Substitutions in a nanobody against a PilZ domain-containing protein

The target is a PilZ domain-containing protein from Pseudomonadaceae: MNERRKLERHHVSSSLEVYDLDSGELLGRVVDLHTEGLMLLSERPIELNRAWALQVNLPMTLNGVSEFMLDAESRWHRESMAGGQYWTGLQFTHLPDESRRCIERMVSSR

The starting nanobody, numbered sequentially along the chain, is: EVQLVESGGGLVQPGGSLRLSCAASGFLISDSYMHWVRQAPGKGLEWIGRIDDKGSTLYAPSLKSLVTISRDNSKNTLYLQMNSLRAEDTATYYCVRLGSYNDDDPPDHWGQGTTVTVSS

Predicted starting complex, target first:
């Protein structure tokens, strides 16, 4: 069991926000989600081939859960054509069972 | 040669609906992760949603009740249905072919965009 403290939640967003647990900073917003990985849209490039401990904040509570944690590795990024924003692909390296169930509920049909 | 061509934009009144099309060539939409994004004047990109290679959709939570992404694989065409349009939906809309989270060489193919103006 990971003993890492979770980040205190100070606001609710209409999007799935992703925070770096080590720095507490917003990393980006989810733009694709699978049980094996996710993609982010961010305001700055995300360092590649790096391990991240992440907290994903939900826009609503699902079965008493408003956030979930995971570990992932950043695999690639692309600067958007408009500039100033970036797409990043992250592959999960550890996905707790509670987080997996949360993702499965969100990505199942609809 | 890969091409994406958006169409269907225009002037529409608040409360109206609009369907955008994106005709693809040079690759199969049925094998691709396809996205809709938009850019309002003076703003950054806003992701609307995507349809994956299995036909599964995922939407920005704030837009989920207002938009629908679909495709017609026989026409190699992606669609965006937008309902209950408001002034803040004024933007240039792009269809985009992107990779998945684990792609070694992810595509980044964009159309030229189609402009939607919502004005009374």
């Amino acid at each position: 069991m990971n003993e890492r403290r979770k980040l205190e939640r100070h606001h609710v967003s209409s999007s799935l926000e992703v925070y770096d647990l080590d720095s507490g900073e917003l990393l980006g917003r989810v733009v694709d989600l699978h049980t094996e990985g996710l993609m982010l849209l961010s305001e700055r490039p995300i360092e590649l081939n790096r391990a991240w401990a992440l907290q994903v904040n939900l826009p609503m509570t699902l079965n008493g859960v408003s956030e979930f944690m995971l570990d992932a590795e950043s695999r690639w990024h692309r600067e958007s054509m408009a500039g100033g924003q970036y797409w990043t692909g992250l592959q999960f390296t550890h996905l707790p069972d509670e987080s997996r169930r949360c993702i499965e509920r969100m990505v199942s049909s609809r | 040669e890969v091409q994406l061509v958006e169409s269907g934009g225009g002037l529409v009144q608040p409360g109206g609906s609009l369907r955008l099309s994106c005709a693809a060539s040079g690759f199969l939409i049925s094998d691709s992760y396809m996205h809709w994004v938009r850019q309002a004047p003076g703003k950054g990109l806003e992701w609307i949603g995507r349809i994956d290679d299995k036909g599964s959709t995922l939407y920005a939570p704030s837009l989920k009740s207002l938009v629908t992404i679909s495709r017609d694989n026989s026409k190699n065409t992606l669609y965006l249905q937008m309902n209950s349009l408001r002034a803040e939906d004024t933007a240039t809309y792009y269809c985009v072919r992107l990779g998945s989270y684990n792609d070694d060489d992810p595509p980044d193919h964009w159309g030229q965009g189609t402009t939607v103006t919502v004005s009374s």

None of these binders has been made or assayed; structures and binding effects alike are predictions.

The first candidate is S100Y, in CDR3, where the serine makes a backbone hydrogen bond with target Trp76. For this variant, predicted binding deteriorates sharply, and the starting design remains the incumbent. The variant cannot be placed reliably on the target, so crowding by the ring is only a guess.

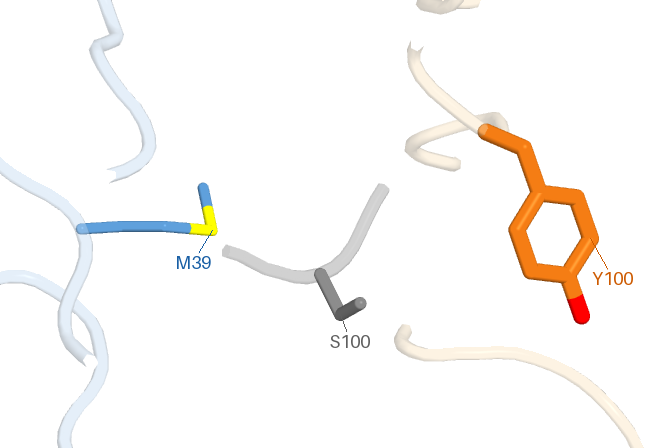
S100Y near target Met39, with the variant laid onto the earlier pose, the old side chain in gray, the new one in orange and the target in blue. Only one of the repeated predictions is pictured each time, with dashes for its possible hydrogen bonds; the description keeps to bonds found in a majority of the models.

R50N replaces a CDR2 arginine that lies against target Asp32 and forms a salt bridge with it. Relative to the incumbent, the modelled association hardly changes, and Arg50 stays. The asparagine hydrogen-bonds to target Asp32 and Arg110, which may compensate for the lost charge pair.

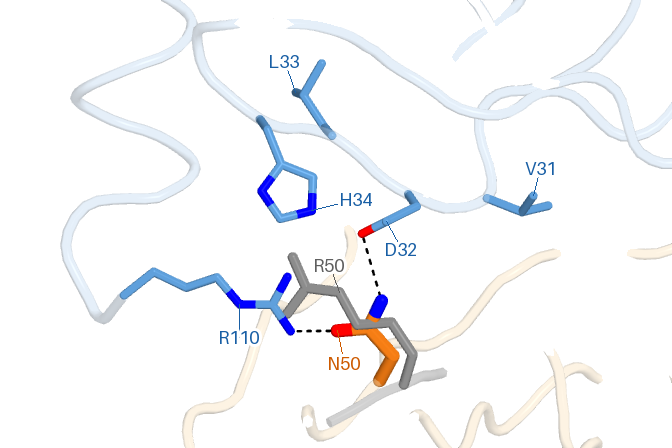
R50N with target Val31, Asp32, Leu33, His34 and Arg110.

D108E lengthens a CDR3 aspartate that rests against target Arg78. With this substitution, predicted binding appears enhanced, and the candidate becomes the incumbent. Glu108 contacts target Met81 and hydrogen-bonds to its backbone and to target Trp87. The extra methylene probably helps the carboxylate reach these partners.

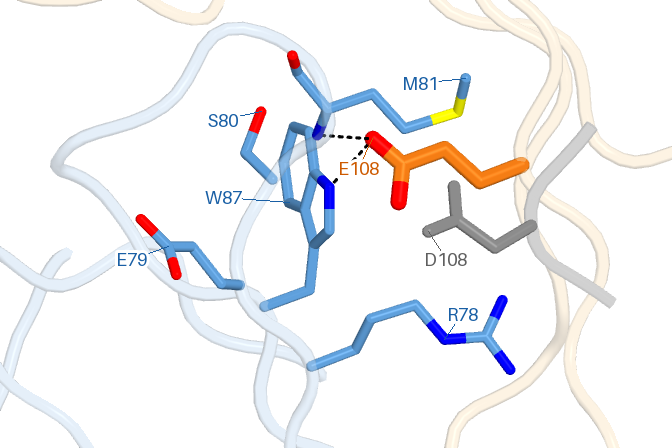
D108E with target Arg78, Ser80, Met81 and Trp87.

D104P changes a CDR3 aspartate that has no persistent contact with the target. Against the incumbent, computed binding is a tie, and the aspartate is retained. Pro104 lies against target Trp76 and Arg78 and makes a backbone hydrogen bond with the latter. Meanwhile, binder Leu45 loses its contacts with target Ala82 and Gln85, so gains and losses may cancel.

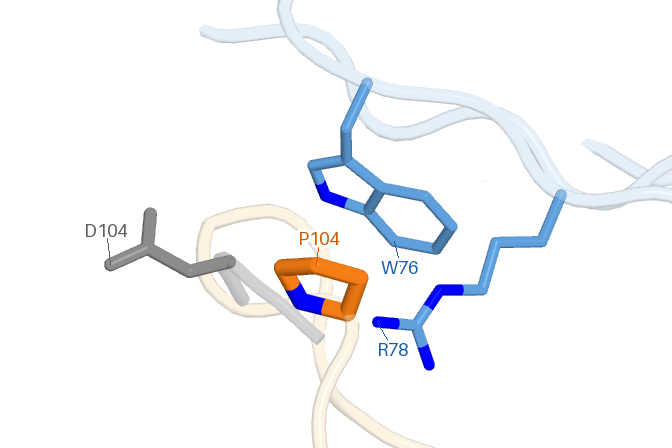
D104P beside target Trp76 and Arg78, with the old binder laid onto the new pose.

Y59F/G99R/Y101M alters both CDR2 and CDR3. Binder Tyr59 has no stable partner and Gly99 only grazes target Met39, while Tyr101 sits against target His34, Glu36, Gly37, Leu38, Leu90 and Gln91, with a backbone hydrogen bond to Trp76. For this variant, binding is expected to deteriorate greatly, and nothing is carried forward. Phe59 and Arg99 scarcely meet the target. Met101 keeps the backbone bond and picks up target Asp32 and Leu33, but gives up Glu36, Leu90 and Gln91. Loss of the ring is a plausible cause, though the three substitutions cannot be separated.

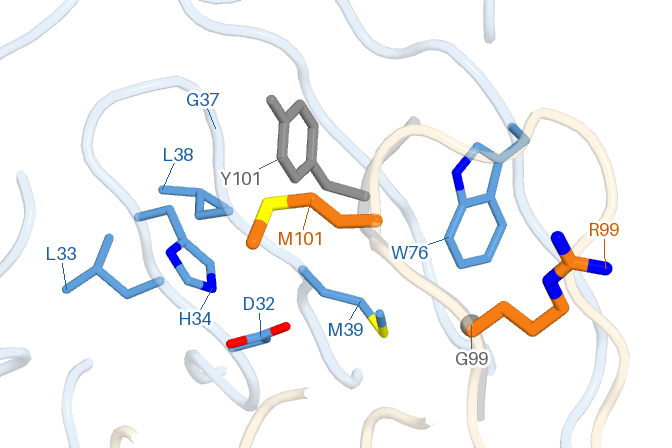
Y101M and G99R with target Asp32, His34, Gly37, Leu38, Met39 and Trp76.

L28I exchanges a CDR1 leucine, which makes no lasting target contact, for its isomer. The predicted association is essentially that of the incumbent, which keeps Leu28. Isoleucine finds no partner either, so the shifted branch presumably goes unnoticed by the target.

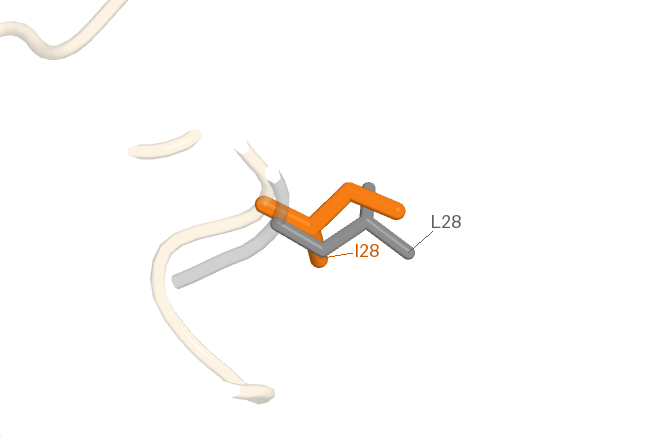
L28I, with no target residue near enough to be drawn.

Y59L removes the ring from a CDR2 tyrosine with no regular partner on the target. In its presence, modelled binding appears unaffected, and Tyr59 stays. The leucine is similarly unengaged, suggesting that the interface depends little on this side chain.

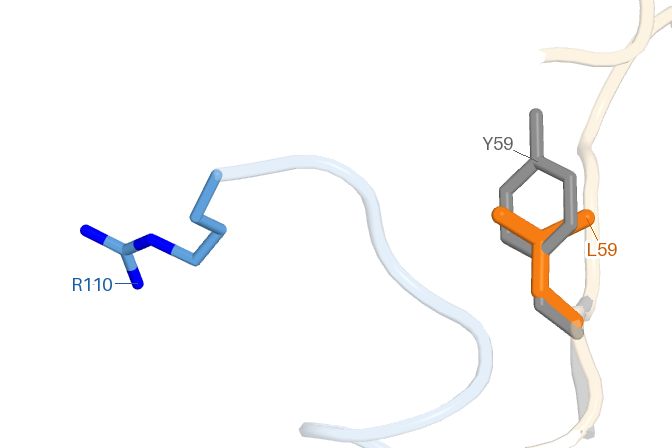
Y59L with target Arg110.

Y101K puts a flexible, charged chain in place of the CDR3 ring that spans the target surface from His34 to Leu90 and Gln91. In predicted binding, the advantage goes to the incumbent by a wide margin. Lys101 retains only target His34, and the backbone hydrogen bonds from binder positions 100 and 101 to target Trp76 both disappear. A narrow cation seems a poor substitute for a broad face that can cover glycine and leucines.

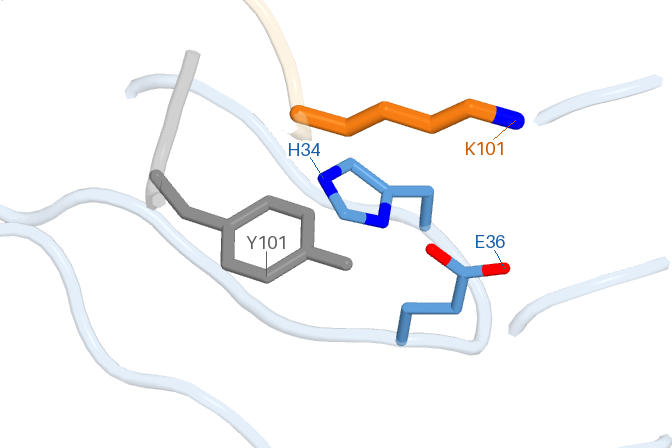
Y101K beside target His34 and Glu36, with the old binder laid onto the new pose.

P106A replaces a CDR3 proline that leans on target Trp76 and makes a backbone hydrogen bond with target Arg78. For this variant, binding is predicted to improve, and Ala106 joins Glu108 in the incumbent. Alanine gives up the Trp76 contact but keeps the bond. Elsewhere, binder Tyr33 gains a hydrogen bond to target His34, and binder Glu46 and Ala60 engage target Ser14, while some other contacts lapse. Trading the proline ring for a small side chain may let the nanobody settle differently.

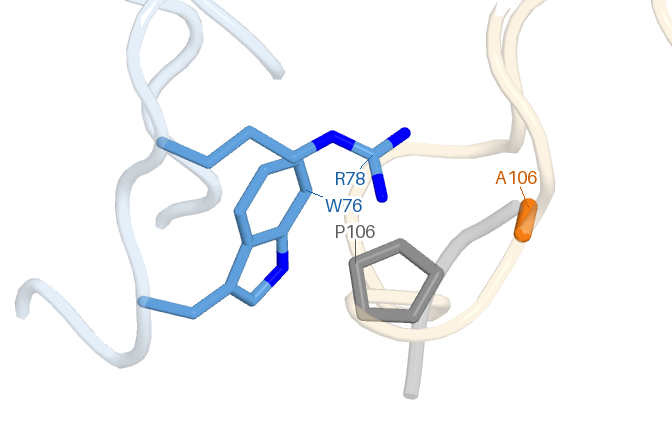
P106A with target Trp76 and Arg78.

D104P is now tried in the Ala106 background, where binder Asp104 already touches target Trp76 and has a backbone hydrogen bond with target Arg78. Relative to the incumbent, the computed association is unaltered, and the substitution is not adopted. Proline reproduces the same contacts, which apparently do not need the carboxylate.

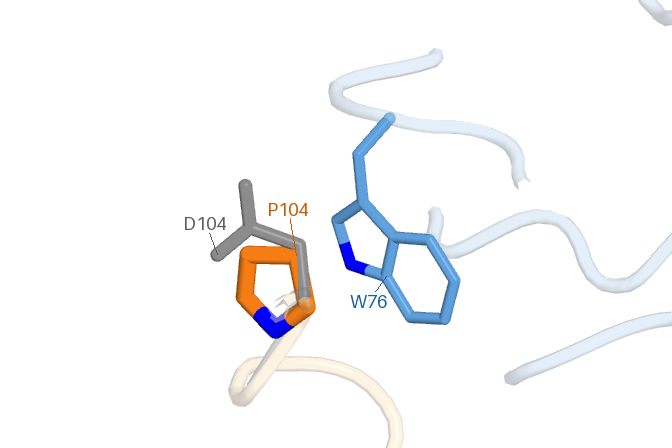
D104P with target Trp76.

A106Q enlarges the CDR3 alanine whose one steady interaction is the backbone hydrogen bond with target Arg78. With glutamine here, predicted binding appears diminished, so Ala106 remains. The bond survives, and binder Ser100 even gains one to target Asp32, so the contacts do not explain the decline.

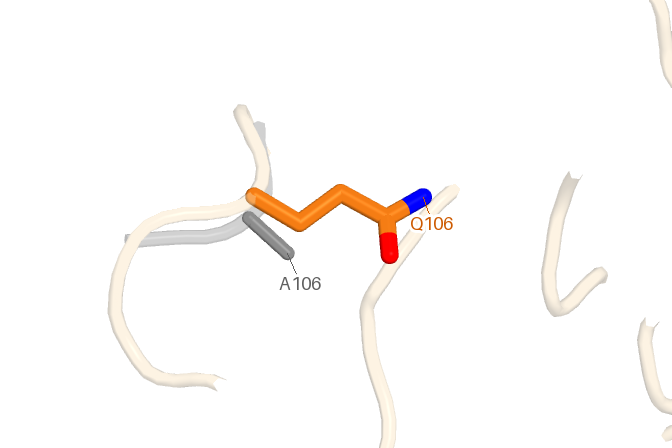
A106Q, with no target residue close enough to show.

T57I/S100G/E108D combines a CDR2 substitution with two in CDR3. Binder Thr57 brushes target Val107 and Arg110, and binder Ser100 brushes target Asp32, Met39 and Trp76. Binder Glu108 now forms a salt bridge with target Arg78 as well as engaging Ser80, Met81 and Trp87. The predicted advantage lies heavily with the incumbent. Ile57 and Gly100 remain marginal, while Asp108 holds on to target Ser80, Met81 and Trp87 but lacks the salt bridge. The shorter acid probably contributes, in line with the earlier D108E result, though a loop loosened by glycine or the new isoleucine could also matter.

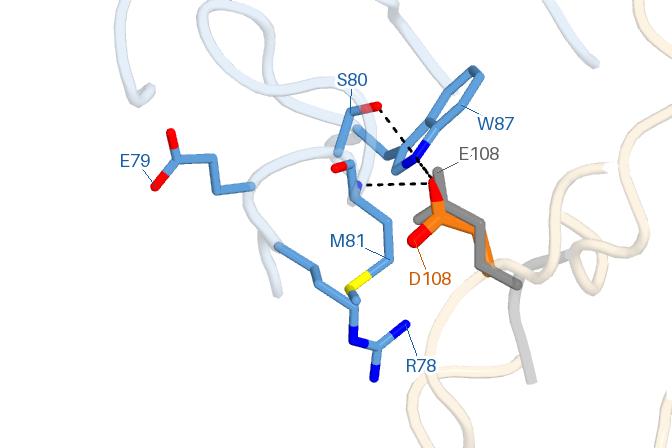
E108D with target Arg78, Ser80, Met81 and Trp87.

Y101Q swaps an amide for the CDR3 tyrosine, which at this stage covers target His34, Glu36, Gly37, Leu38 and Met39 and makes backbone hydrogen bonds with Asp32 and Trp76. For this variant, computed binding falls steeply, and Tyr101 stays. Glutamine preserves both bonds and still meets target Gly37, Leu38 and Met39, but loses His34 and Glu36. The backbone bonds therefore seem insufficient without an aromatic face over this patch.

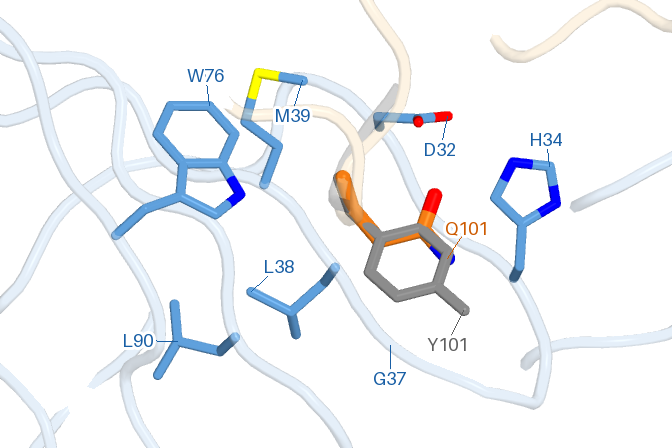
Y101Q with target Asp32, His34, Gly37, Leu38, Met39 and Trp76.

L58I moves the branch point of a CDR2 leucine nestled against target Asp32, Leu33 and Val107. Relative to the incumbent, the modelled association is much weaker, and Leu58 is kept. Isoleucine touches target Leu33, Met106 and Val107 but not Asp32, and binder Tyr33 loses both its contact with target Asp32 and its hydrogen bond to His34. This spot between a target strand and helix seems to select for shape, since the two isomers are similarly hydrophobic.

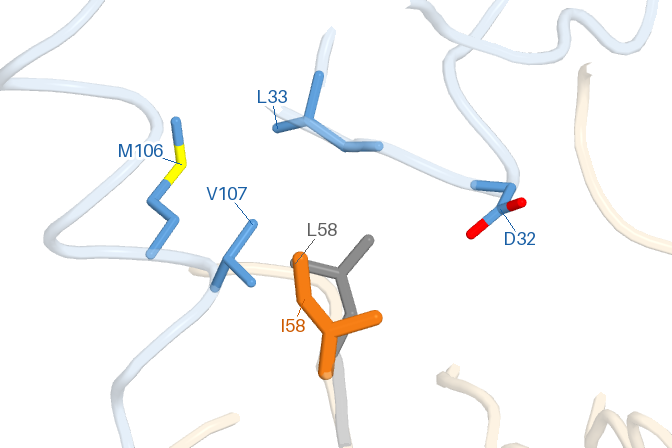
L58I with target Asp32, Leu33, Met106 and Val107.

D52S/Y101W/D104P changes a CDR2 aspartate that has no lasting partner, along with two CDR3 residues. Binder Tyr101 lies over target His34 and Glu36 through Met39, with backbone bonds to Asp32 and Trp76, and binder Asp104 meets target Trp76 and Arg78. With these substitutions, predicted binding appears enhanced, and all three enter the incumbent. Trp101 keeps the tyrosine's interactions and also presses against target Asp32, Leu90 and Gln91, although binder Tyr33 loses its hold on target Asp32 and His34. Ser52 stays unengaged, and Pro104 repeats the aspartate's contacts. The larger ring offers a plausible explanation, given that D104P alone is neutral, but no candidate isolates it, and the gain belongs to the combination.

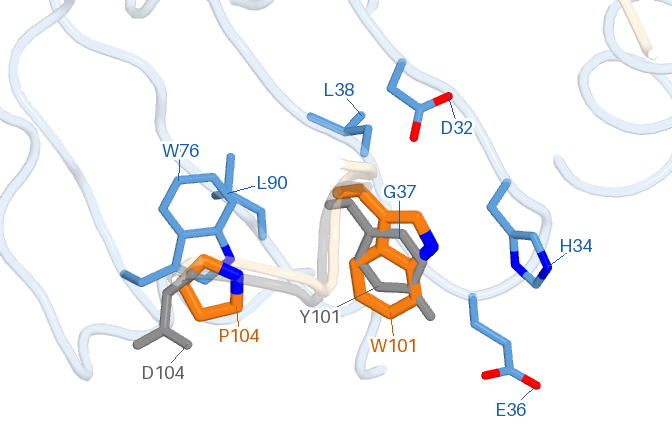
Y101W and D104P with target Asp32, His34, Glu36, Gly37, Leu38, Trp76 and Leu90.

S100K places a long, cationic chain where the CDR3 serine only skims target Asp32, Met39 and Trp76. Against the incumbent, predicted binding is a tie, and Ser100 remains. Lysine skims the same residues, forming no salt bridge with Asp32. Its flexible chain can perhaps bend out of the way as the earlier tyrosine could not.

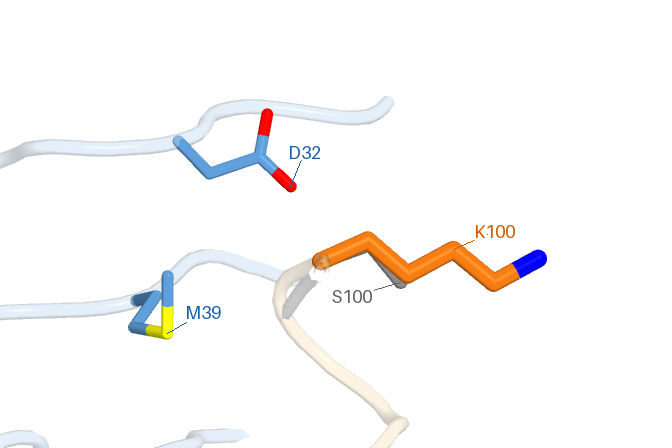
S100K with target Asp32 and Met39.

Y33L replaces a CDR1 tyrosine that now makes only glancing contact with target Asp32. For this variant, binding is expected to deteriorate, and Tyr33 is retained. Leucine is just as peripheral, but binder Trp101 no longer presses against target Asp32. The tyrosine may thus act indirectly, by helping to position the tryptophan.

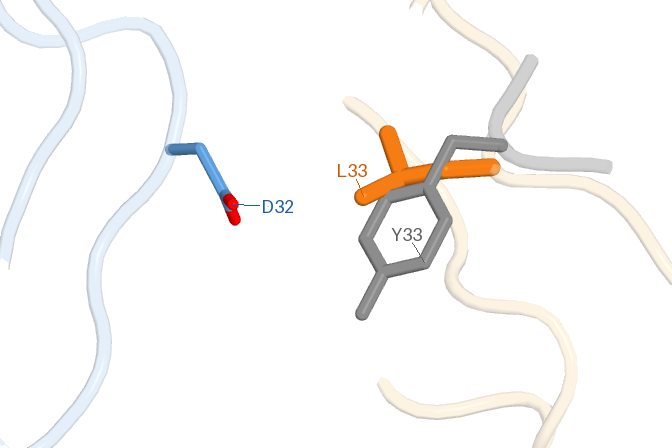
Y33L with target Asp32.

W101V/N102L/P104L puts three aliphatic side chains into CDR3. Binder Trp101 spans the target patch from Asp32 to Leu90 and Gln91, binder Asn102 grazes target Trp76, and binder Pro104 rests on that tryptophan and makes a backbone bond with target Arg78. Relative to the incumbent, the predicted association weakens greatly, and none is kept. Val101 loses target Glu36, Met39, Leu90 and Gln91, along with the backbone bond to Asp32. Leu102 picks up target Gln91, and Leu104 keeps the proline's contacts. The smaller footprint at position 101 is the likeliest cause, although the leucines may share the blame.

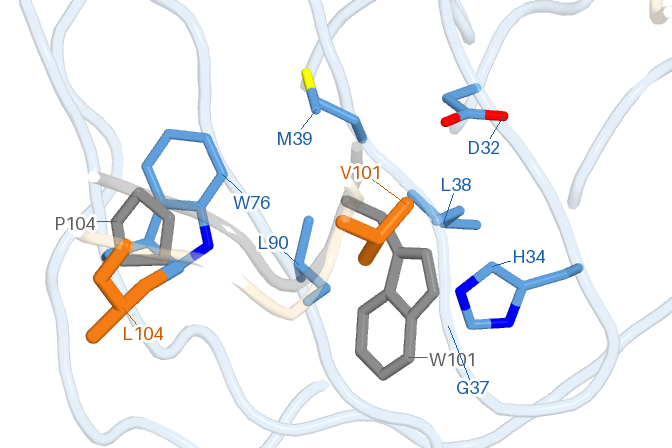
W101V and P104L with target Asp32, His34, Gly37, Leu38, Met39, Trp76 and Leu90.

The best design overall carries D52S/Y101W/D104P/P106A/D108E. It is predicted to bind far better than the starting nanobody, and its interface is modelled with confidence.

Its sequence is: EVQLVESGGGLVQPGGSLRLSCAASGFLISDSYMHWVRQAPGKGLEWIGRISDKGSTLYAPSLKSLVTISRDNSKNTLYLQMNSLRAEDTATYYCVRLGSWNDPDAPEHWGQGTTVTVSS

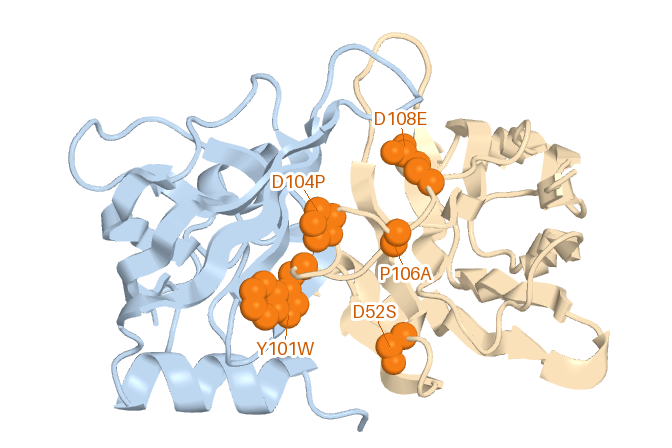
The whole final complex, with the target in pale blue, the binder in pale orange and the side chains that differ from the start as orange spheres.

Against this target, the predictions favor above all a broad aromatic residue at binder position 101, covering target His34 and Glu36 through Met39 while making backbone bonds with Asp32 and Trp76. Tyrosine serves, and the best design has tryptophan; every candidate with a nonaromatic residue there fares far worse. They also favor glutamate over aspartate at 108, long enough to pair with target Arg78 while bonding to Met81 and Trp87. Leucine is preferred to isoleucine at 58, against target Asp32, Leu33 and Val107, alanine to proline or glutamine at 106, and tyrosine to leucine at 33.

The rest of the modelled interface is largely untested: binder Trp47 lies on target Val31, binder Leu98 and Trp110 on target Trp87, and binder residues 60 to 63 along the target loop around Ser14. Binder positions 28, 50, 59 and 104 tolerate the single substitutions tried. Position 100 accepts serine or lysine, but the predictions argue against tyrosine there and leave glycine in doubt.